# Fitting a nanobody to the strands and loops of a fimbrial protein

The nanobody covers a patch of strands and loops on its target, a fimbrial protein from Enterobacterales. The surface mixes nonpolar side chains with hydroxyl groups, a few charges and stretches of exposed backbone.

Target sequence: MSKVVMKINYYNLLSLFFTVMPLCSSAATSSATKLIPITATFVAPPCNVSFSDGSNTQEVNLGDITLGEKIHAPFSLKIECKYSRGSSINAGVVTGSLSVDDKRLIQMQDEMTGNVTPVYLSLKDSQSSAIEFNTISGADTGKPFCPGDSTRTCIITPVTTVRSGAGIVAGTKLTAAIIFTINNP

Starting nanobody: QVQLVESGGGLVQAGGSLRLSCAASGSNVSLYIMGWYRQAPGKQRELVAAIDPDGSTLYGDFVKGRFTISRGNAKNTVYLQMNSLSVEDTAVYYCAAYYYSSRRNGYEYWGQGTQVTVSS

Modelled complex:
């Protein structure tokens, strides 16, 4: 499974990667011996995702954020495919809080307290469409983006929004962390 | 360490075309995301177009197919072909270069800007 993490903050703080838990096959039997053949084919993924420099982790510093909407410097995701096969990307939230009313919006977290703030973060894909995030539980996945069947790159644009009357204290340091996961259907 | 110099701006009538150029020096920008931004008086700077090292592009919603970003043959020059210009496209246009690395914060460089004025 190919995963990359983008960390967004005012200052250089890193998020933890989520790792996929190991496969475990076991059967606990009581008093009887029975062989249950479990077979699986382990296939390496045909496509992998990274940032443009080949890394799996990238920090993006957004600088100062003020009232209203701000469009920030873009970054690229690179999808490398060993052979032609359909693929796409899903995004999940590692740090911050996915909005309950809109899964395209992340509420950024106060770096010092860990509290959710009224500063919203969204990501626009290469078609200027806002990316949907997976729920924190992972029970509901957002719409995949960056579809294709070959090696390619996709430009992503962060957008922040501070709504009038939000009540955020000036000088608050904000953070979010996002994981990108490749889908090989 | 990267210097960006825009050129090709000027006065043009509505419906006309301009081609902006951004010459980079000091480093090879072939590994950078290159972008064009614009700022009209009293407005915030907004993204016009971006192109990454592999040639993938991104356009602002207002572009609506009228503009095209491209890289030059030497990959140290970036162009913005602007067609079907309207008065609302009047702004200072800026070239920017971005490079992000996992080991440190990225690099961001800006040109001085070139004025585009569209008369009705």
């Amino acid at each position: 499974m190919s995963k990359v993490v983008m960390k967004i903050n005012y200052y250089n703080l890193l998020s933890l990667f989520f790792t996929v838990m190991p496969l475990c096959s076991s059967a606990a039997t009581s008093s009887a011996t029975k062989l249950i053949p479990i077979t699986a084919t382990f296939v390496a993924p045909p496509c992998n995702v990274s940032f443009s420099d080949g890394s799996n982790t990238q920090e993006v510093n957004l600088g100062d954020i003020t009232l209203g909407e701000k469009i920030h410097a873009p970054f690229s995701l690179k999808i490398e495919c060993k052979y032609s096969r359909g693929s796409s990307i899903n995004a999940g939230v590692v740090t911050g809080s996915l909005s309950v009313d809109d899964k395209r919006l992340i509420q950024m977290q106060d770096e010092m307290t860990g509290n959710v703030t009224p500063v919203y973060l969204s990501l626009k894909d290469s078609q200027s469409s806002a990316i949907e995030f997976n729920t924190i539980s992972g029970a509901d996945t957002g719409k995949p983006f960056c579809p294709g069947d070959s090696t390619r790159t996709c430009i992503i644009t962060p957008v922040t929004t501070v709504r009038s009357g939000a009540g955020i204290v000036a000088g608050t340091k904000l953070t979010a962390a996002i994981i990108f996961t490749i889908n090989n259907p | 360490q990267v210097q960006l110099v825009e050129s090709g701006g000027g006065l043009v009538q509505a419906g006309g075309s301009l081609r902006l150029s951004c010459a980079a020096s000091g480093s090879n920008v072939s590994l950078y995301i290159m972008g064009w931004y614009r700022q009209a008086p009293g407005k915030q700077r907004e993204l016009v177009a971006a192109i990454d090292p592999d040639g993938s592009t991104l356009y602002g919603d207002f572009v609506k197919g009228r503009f095209t970003i491209s890289r030059g043959n030497a990959k140290n020059t970036v162009y913005l072909q602007m067609n079907s210009l309207s008065v609302e496209d009047t702004a200072v246009y800026y070239c920017a270069a971005y490079y992000y690395s996992s080991r440190r914060n990225g690099y961001e460089y800006w040109g001085q800007g070139t004025q585009v004025t569209v008369s009705s």

All structures and outcomes here come from comparing computed models, and none is measured. Numbering is sequential along each chain, without an antibody scheme.

At the start, the binder's Ile33 in CDR1 and Tyr98 in CDR3 lie against target Pro74. CDR2 covers target Thr153 and Ile155, while CDR3 extends to target Asp53 and Asn61. Each step mutates the best design so far and is compared with it.

## CDR3 and the turn of CDR2

If R103G is applied to CDR3, predicted binding goes up. Arg103 has no lasting contact, whereas the backbone of Gly103 hydrogen-bonds to target Asp53 and to the backbone of target Glu59. Having no side chain probably lets glycine bring the loop closer. The mutation is kept.

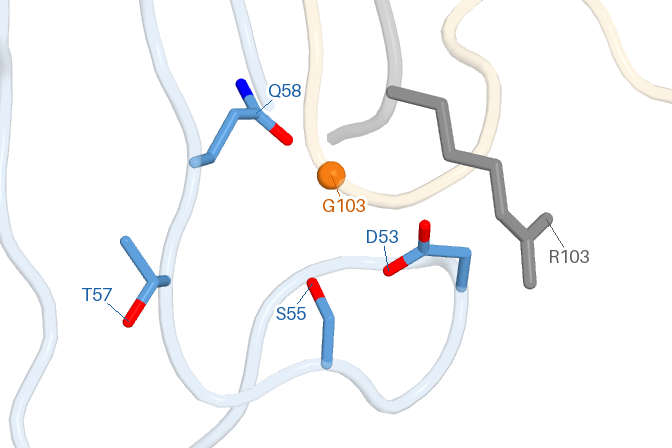
R103G near target Asp53, Ser55, Thr57 and Gln58, with the old binder laid onto the new pose, the old side chain gray, the new residue orange and the target's residues blue. Only one of the repeated predictions is pictured each time, with dashes for its possible hydrogen bonds; the text goes by what most predictions agree on, which may be fewer bonds.

Within the binder, N28S, D54G and S102G together greatly increase predicted affinity. Position 28 in CDR1 makes no consistent contact either way, position 54 in CDR2 largely lets go of target Thr153, and position 102 keeps its backbone bond to target Asp53. Nearby, binder Ser56 trades a hydrogen bond to target Thr153 for one to the backbone of target Ile155. The glycines may help the loops settle, but no single mutation can take the credit. All three carry forward.

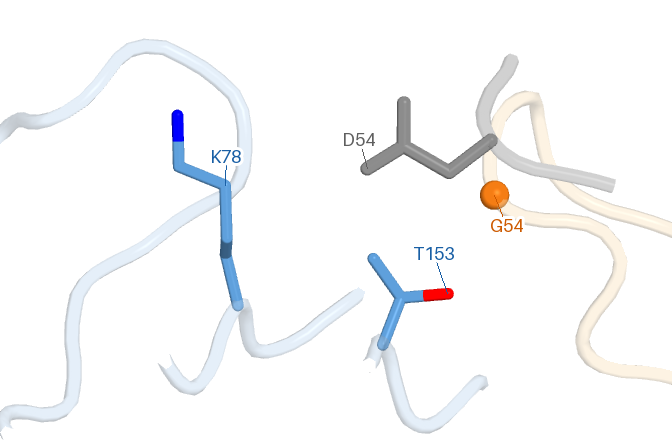
D54G beside target Lys78 and Thr153.

The variant with G55Y in CDR2 and Y100L and S101K in CDR3 seems, as modelled, to bind far less strongly than the best design so far. Leu100 still touches target Gln58 but loses the tyrosine's contacts with target Pro74 and Phe75. Positions 55 and 101 only graze the target before and after. The cause cannot be isolated, and the set is dropped.

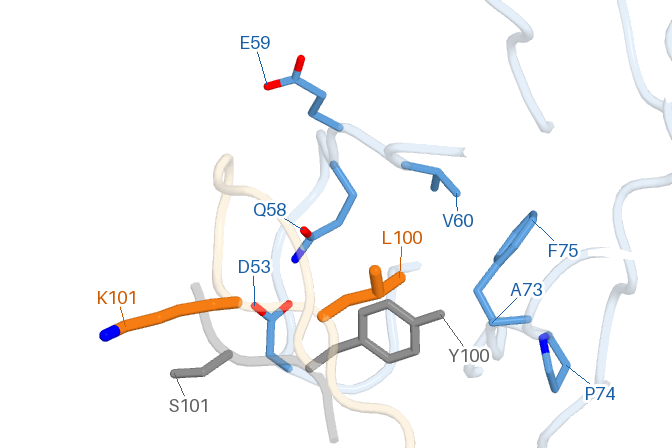
Y100L and S101K with target residues including Asp53, Gln58, Pro74 and Phe75.

Following Y100G, the binder is expected to hold about as tightly as the best design so far. Glycine gives up the packing against target Gln58, Pro74 and Phe75, and the hydrogen bond to that proline's backbone. A well-connected residue can thus be dispensable, and losing this ring is unlikely by itself to explain the previous step. Tyr100 stays.

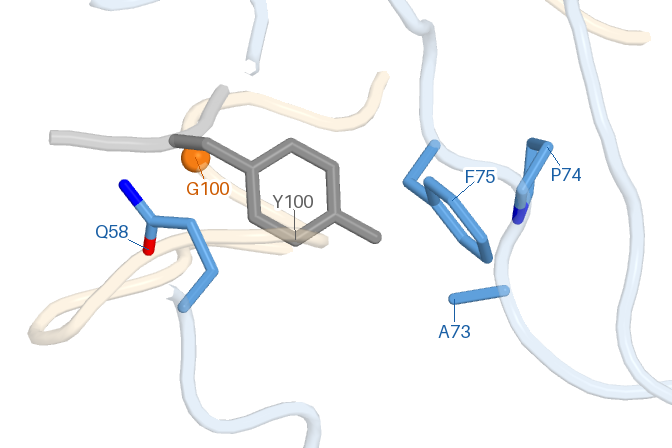
Y100G facing target Gln58, Ala73, Pro74 and Phe75.

## Around target Pro74 and the neighbouring strand and loop

For the I33D variant, predicted affinity declines sharply. Ile33 rests on target Pro74 and Phe75, but with aspartate the binder cannot be placed reliably. Burying a charge against these nonpolar residues probably strips away its water and offers little in return. Ile33 stays.

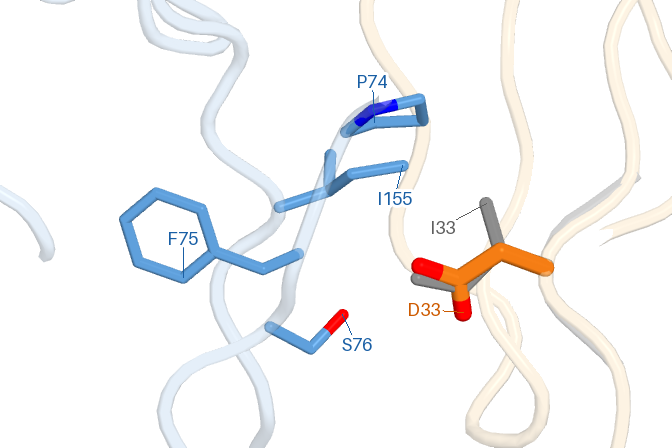
I33D laid onto the earlier pose, beside target Pro74, Phe75, Ser76 and Ile155.

The computed outcome of I51V, in CDR2, is a less stable complex. Both residues only brush target Ile155, and binder Asn105 even gains contact with target Val60, so the contacts do not explain the loss. Ile51 stays.

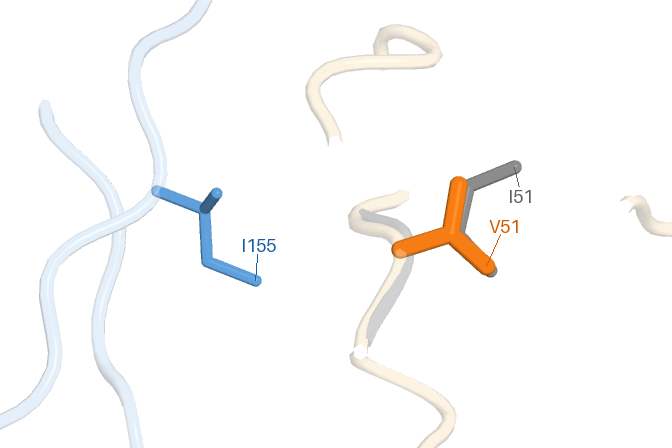
I51V near target Ile155.

If G103Y is applied, predicted binding goes down steeply. Tyrosine leans on target Thr57, but the backbone bonds to target Asp53 and Glu59 disappear. As with the original arginine, a bulky side chain appears to keep the backbone from its partners. Gly103 stays.

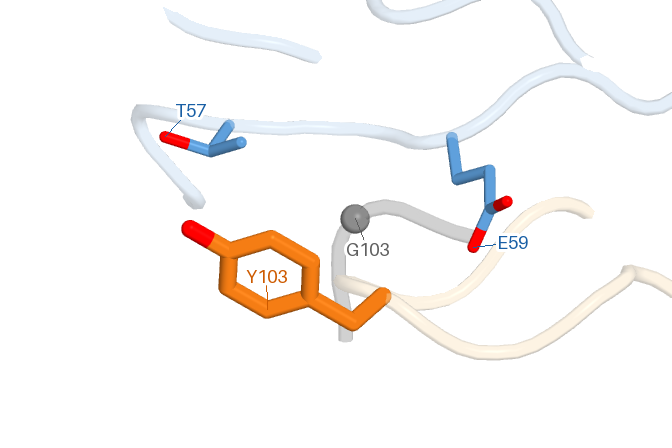
G103Y near target Thr57 and Glu59, with the old binder laid onto the new pose.

Within the binder, Y98E greatly decreases predicted affinity. The tyrosine lies against target Ala73 and Pro74, while the glutamate variant finds no dependable position. A flexible, charged side chain is probably a poor substitute for a broad ring on this nonpolar surface. Tyr98 stays.

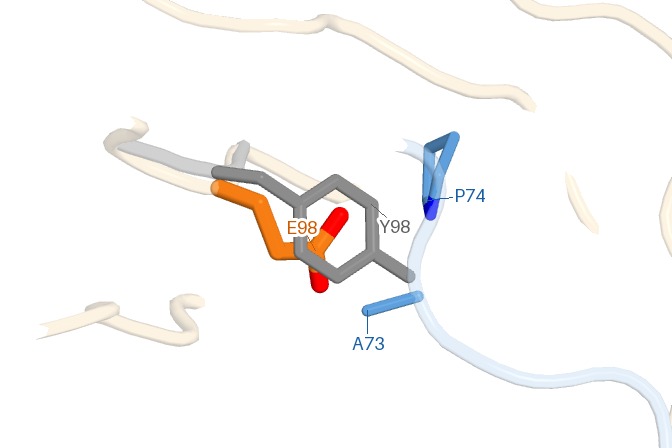
Y98E laid onto the earlier pose, beside target Ala73 and Pro74.

In the prediction, the G106P variant seems to bind more strongly than the best design so far. Gly106 in CDR3 has no stable contact, and proline only skims target Ala73. However, new hydrogen bonds run from the backbone of binder Ser101 to target Asp53, and from those of binder Gly103 and Arg104 to target Gln58. Proline restricts backbone rotation and may hold the loop in a suitable shape. The mutation is kept.

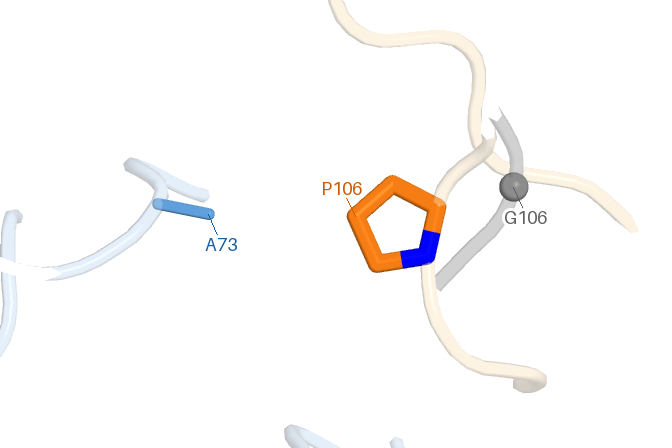
G106P near target Ala73.

## The strands beneath CDR2 and its neighbours

Following D52G, L58Y and G103D, the binder is expected to hold far less tightly. Beforehand, Asp52 hydrogen-bonds to target Ser76 and Thr153, Leu58 sits against target Lys124, Asp125, Ile155 and Thr157, and Gly103 bonds to the target loop. The variant has no trustworthy placement, so the loss cannot be traced to one mutation. None is kept.

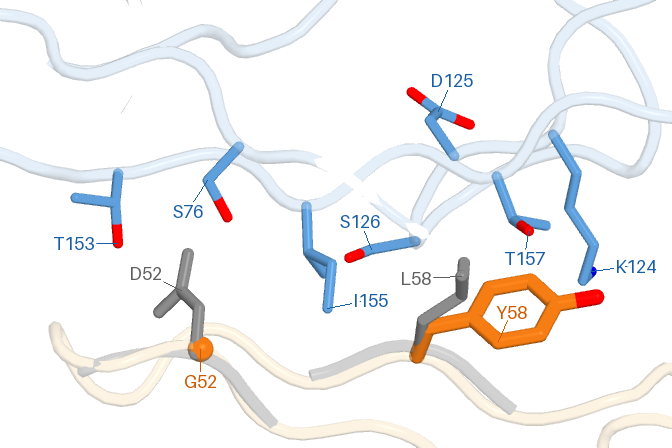
L58Y and D52G laid onto the earlier pose, with target residues including Ser76, Lys124, Thr153 and Ile155.

For the D52F variant, predicted affinity falls sharply, and no reliable complex emerges. Aspartate's compact carboxylate suits the hydroxyls of target Ser76 and Thr153. Phenylalanine cannot replace those hydrogen bonds and may also crowd the site. Asp52 stays.

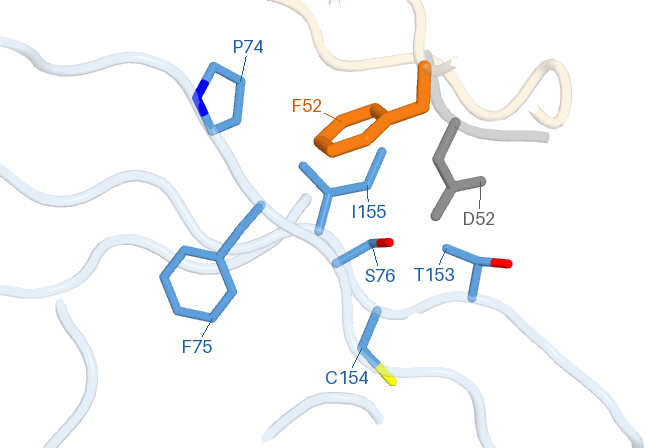
D52F among target residues including Ser76, Thr153 and Ile155.

The computed outcome of Y98H, R104G and E108L, all in CDR3, is a much less stable complex. His98 retains the packing against target Ala73 and Pro74 and adds a hydrogen bond to the proline's backbone. Position 104 switches its backbone bond from target Gln58 to Asn61, and position 108 loses a faint touch on target Ala73. Meanwhile, binder Thr57 and Leu58 lose contacts along target Lys124 to Ser126, which may outweigh the gains. The mutations cannot be judged separately, and all are dropped.

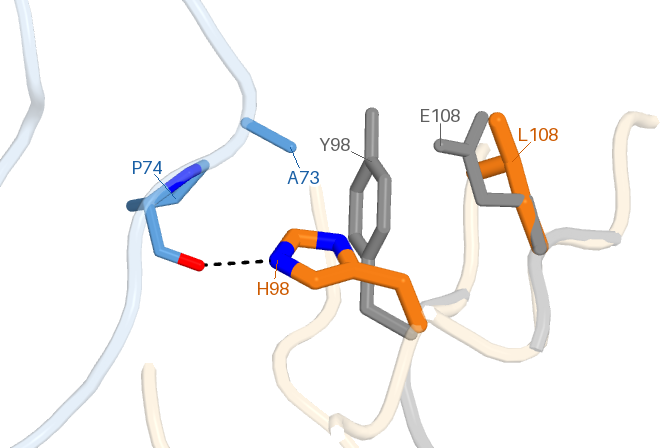
Y98H and E108L near target Ala73 and Pro74, with the old binder laid onto the new pose.

If A50Y is applied to CDR2, predicted binding drops a long way. Alanine scarcely reaches target Ile155, whereas tyrosine presses on both it and target Pro74. The binder shifts, and its Ser56 loses its hold on target Cys154 and Ile155, suggesting too little room for the ring. Ala50 stays.

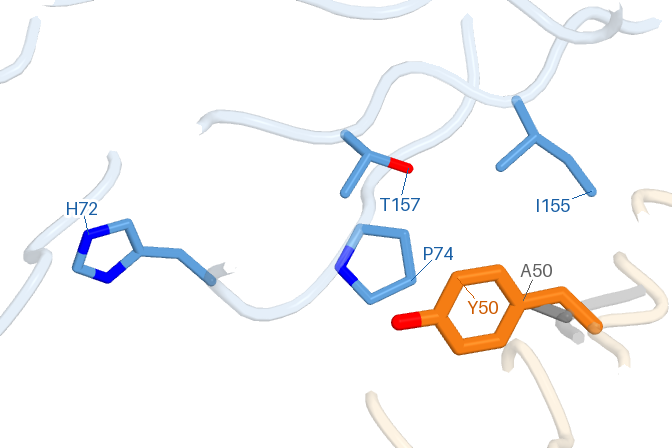
A50Y with target His72, Pro74, Ile155 and Thr157.

Within the binder, I33M sharply lowers predicted affinity. Methionine keeps isoleucine's partners and also reaches target Ser76 and Ile155, but binder Ser56 and Thr57 lose hydrogen bonds to target Ile155 and Ser126, respectively. The longer side chain may disturb CDR2. Read alongside I33D, this suggests that shape matters here as well as nonpolar character. Ile33 stays.

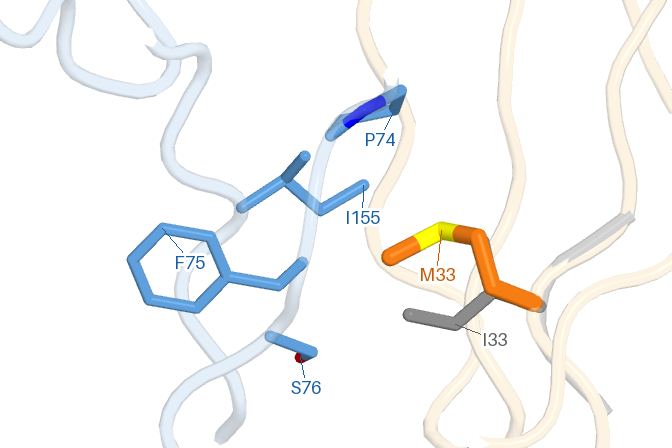
I33M near target Pro74, Phe75, Ser76 and Ile155, with the old binder laid onto the new pose.

The I51N variant seems, as modelled, to bind about as strongly as the best design so far. Asparagine, like isoleucine, hardly meets target Ile155. The contacts leave unexplained why it is tolerated when valine is not. Ile51 stays.

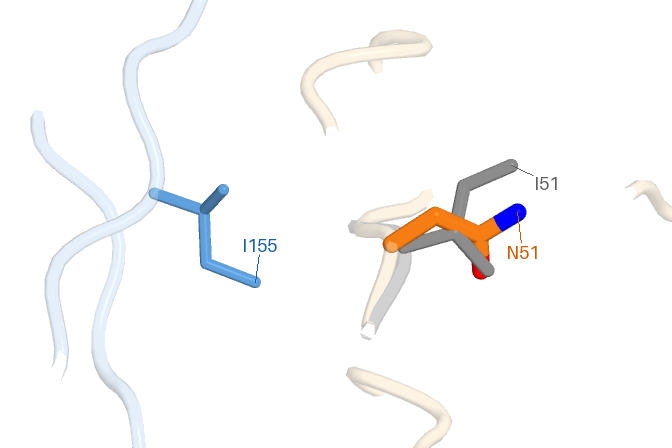
I51N near target Ile155.

## CDR3 along the target loop, and the wider interface

Following N105S, the binder is expected to hold about as tightly as before. Asn105 lies along target Glu59, Val60 and Asn61, bonding to the backbones of the latter two. Serine packs less widely but hydrogen-bonds to target Glu59 and Asn61, so one polar arrangement apparently substitutes for another. Asn105 stays.

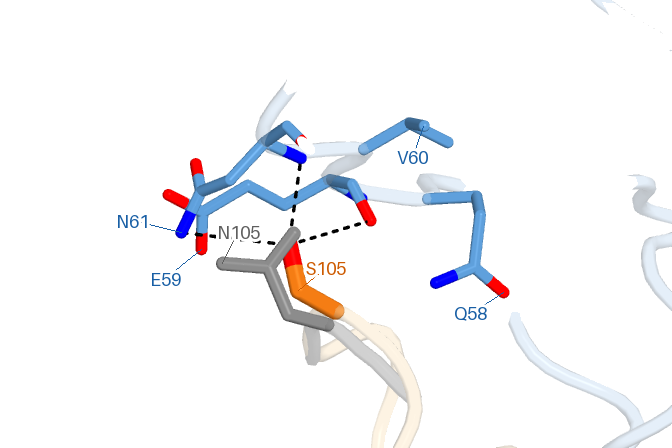
N105S alongside target Gln58, Glu59, Val60 and Asn61.

For the G102F variant, predicted affinity declines steeply. The backbone bond from position 102 to target Asp53 survives, but binder Ser101, Thr57 and Tyr59 lose theirs to target Asp53, Ser126 and Lys124, respectively. The ring adds no packing and may alter how the loops sit. Gly102 stays.

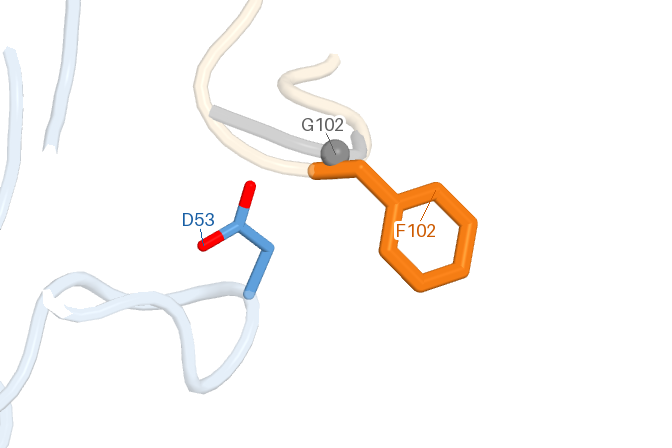
G102F beside target Asp53.

The computed outcome of I33E, S56G and Y100T is a greatly destabilized complex, with no credible placement of the binder. The mutations replace side chains that meet target Pro74 and Phe75 and remove the serine lying along target Thr153 to Ile155. A charge at position 33 is a plausible cause, given I33D, but this step does not isolate it. None is kept.

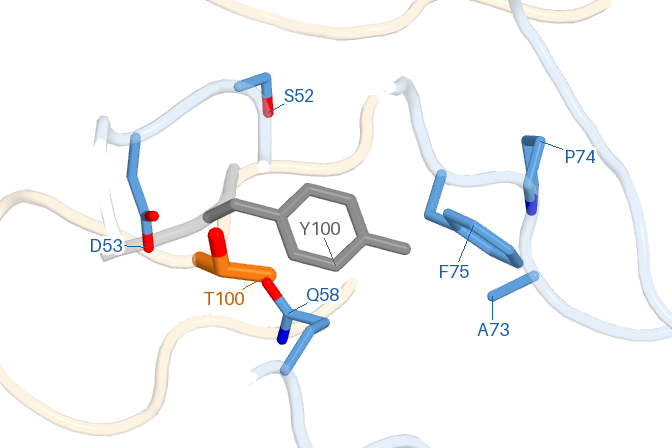
Y100T laid onto the earlier pose, with target residues including Gln58, Pro74 and Phe75.

## The whole interface

The best design overall carries N28S, D54G, S102G, R103G and G106P. It is predicted to bind far better than the start, with a confidently modelled interface.

Final nanobody: QVQLVESGGGLVQAGGSLRLSCAASGSSVSLYIMGWYRQAPGKQRELVAAIDPGGSTLYGDFVKGRFTISRGNAKNTVYLQMNSLSVEDTAVYYCAAYYYSGGRNPYEYWGQGTQVTVSS

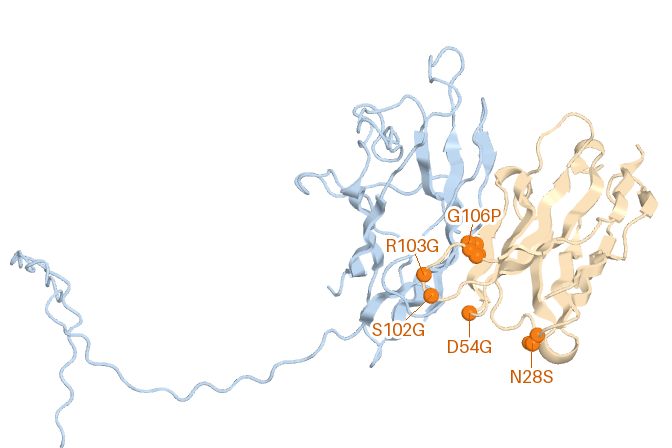
The final complex, with the target pale blue, the binder pale orange and the side chains that differ from the start as orange spheres.

Against the target's nonpolar Ala73, Pro74 and Phe75, the predictions favor a compact, branched isoleucine at binder position 33 and a tyrosine ring at 98. In CDR2, they favor Asp52 as a hydrogen-bond partner for target Ser76 and Thr153, with a small residue at binder position 50. Binder Ser56 through Tyr59 extend the contact, and framework Asp61 forms a salt bridge with target Lys124, though none of these is tested alone.

Along the target loop from Asp53 to Asn61, the predictions favor backbone hydrogen bonds from a CDR3 with glycines at 102 and 103 and proline at 106. The binder tolerates glycine at 100, serine at 105 and asparagine at 51, although valine at 51 fares worse. The changes to avoid are negative charge at binder positions 33 and 98, a longer side chain at 33, and aromatic bulk at 50, 52, 102 or 103.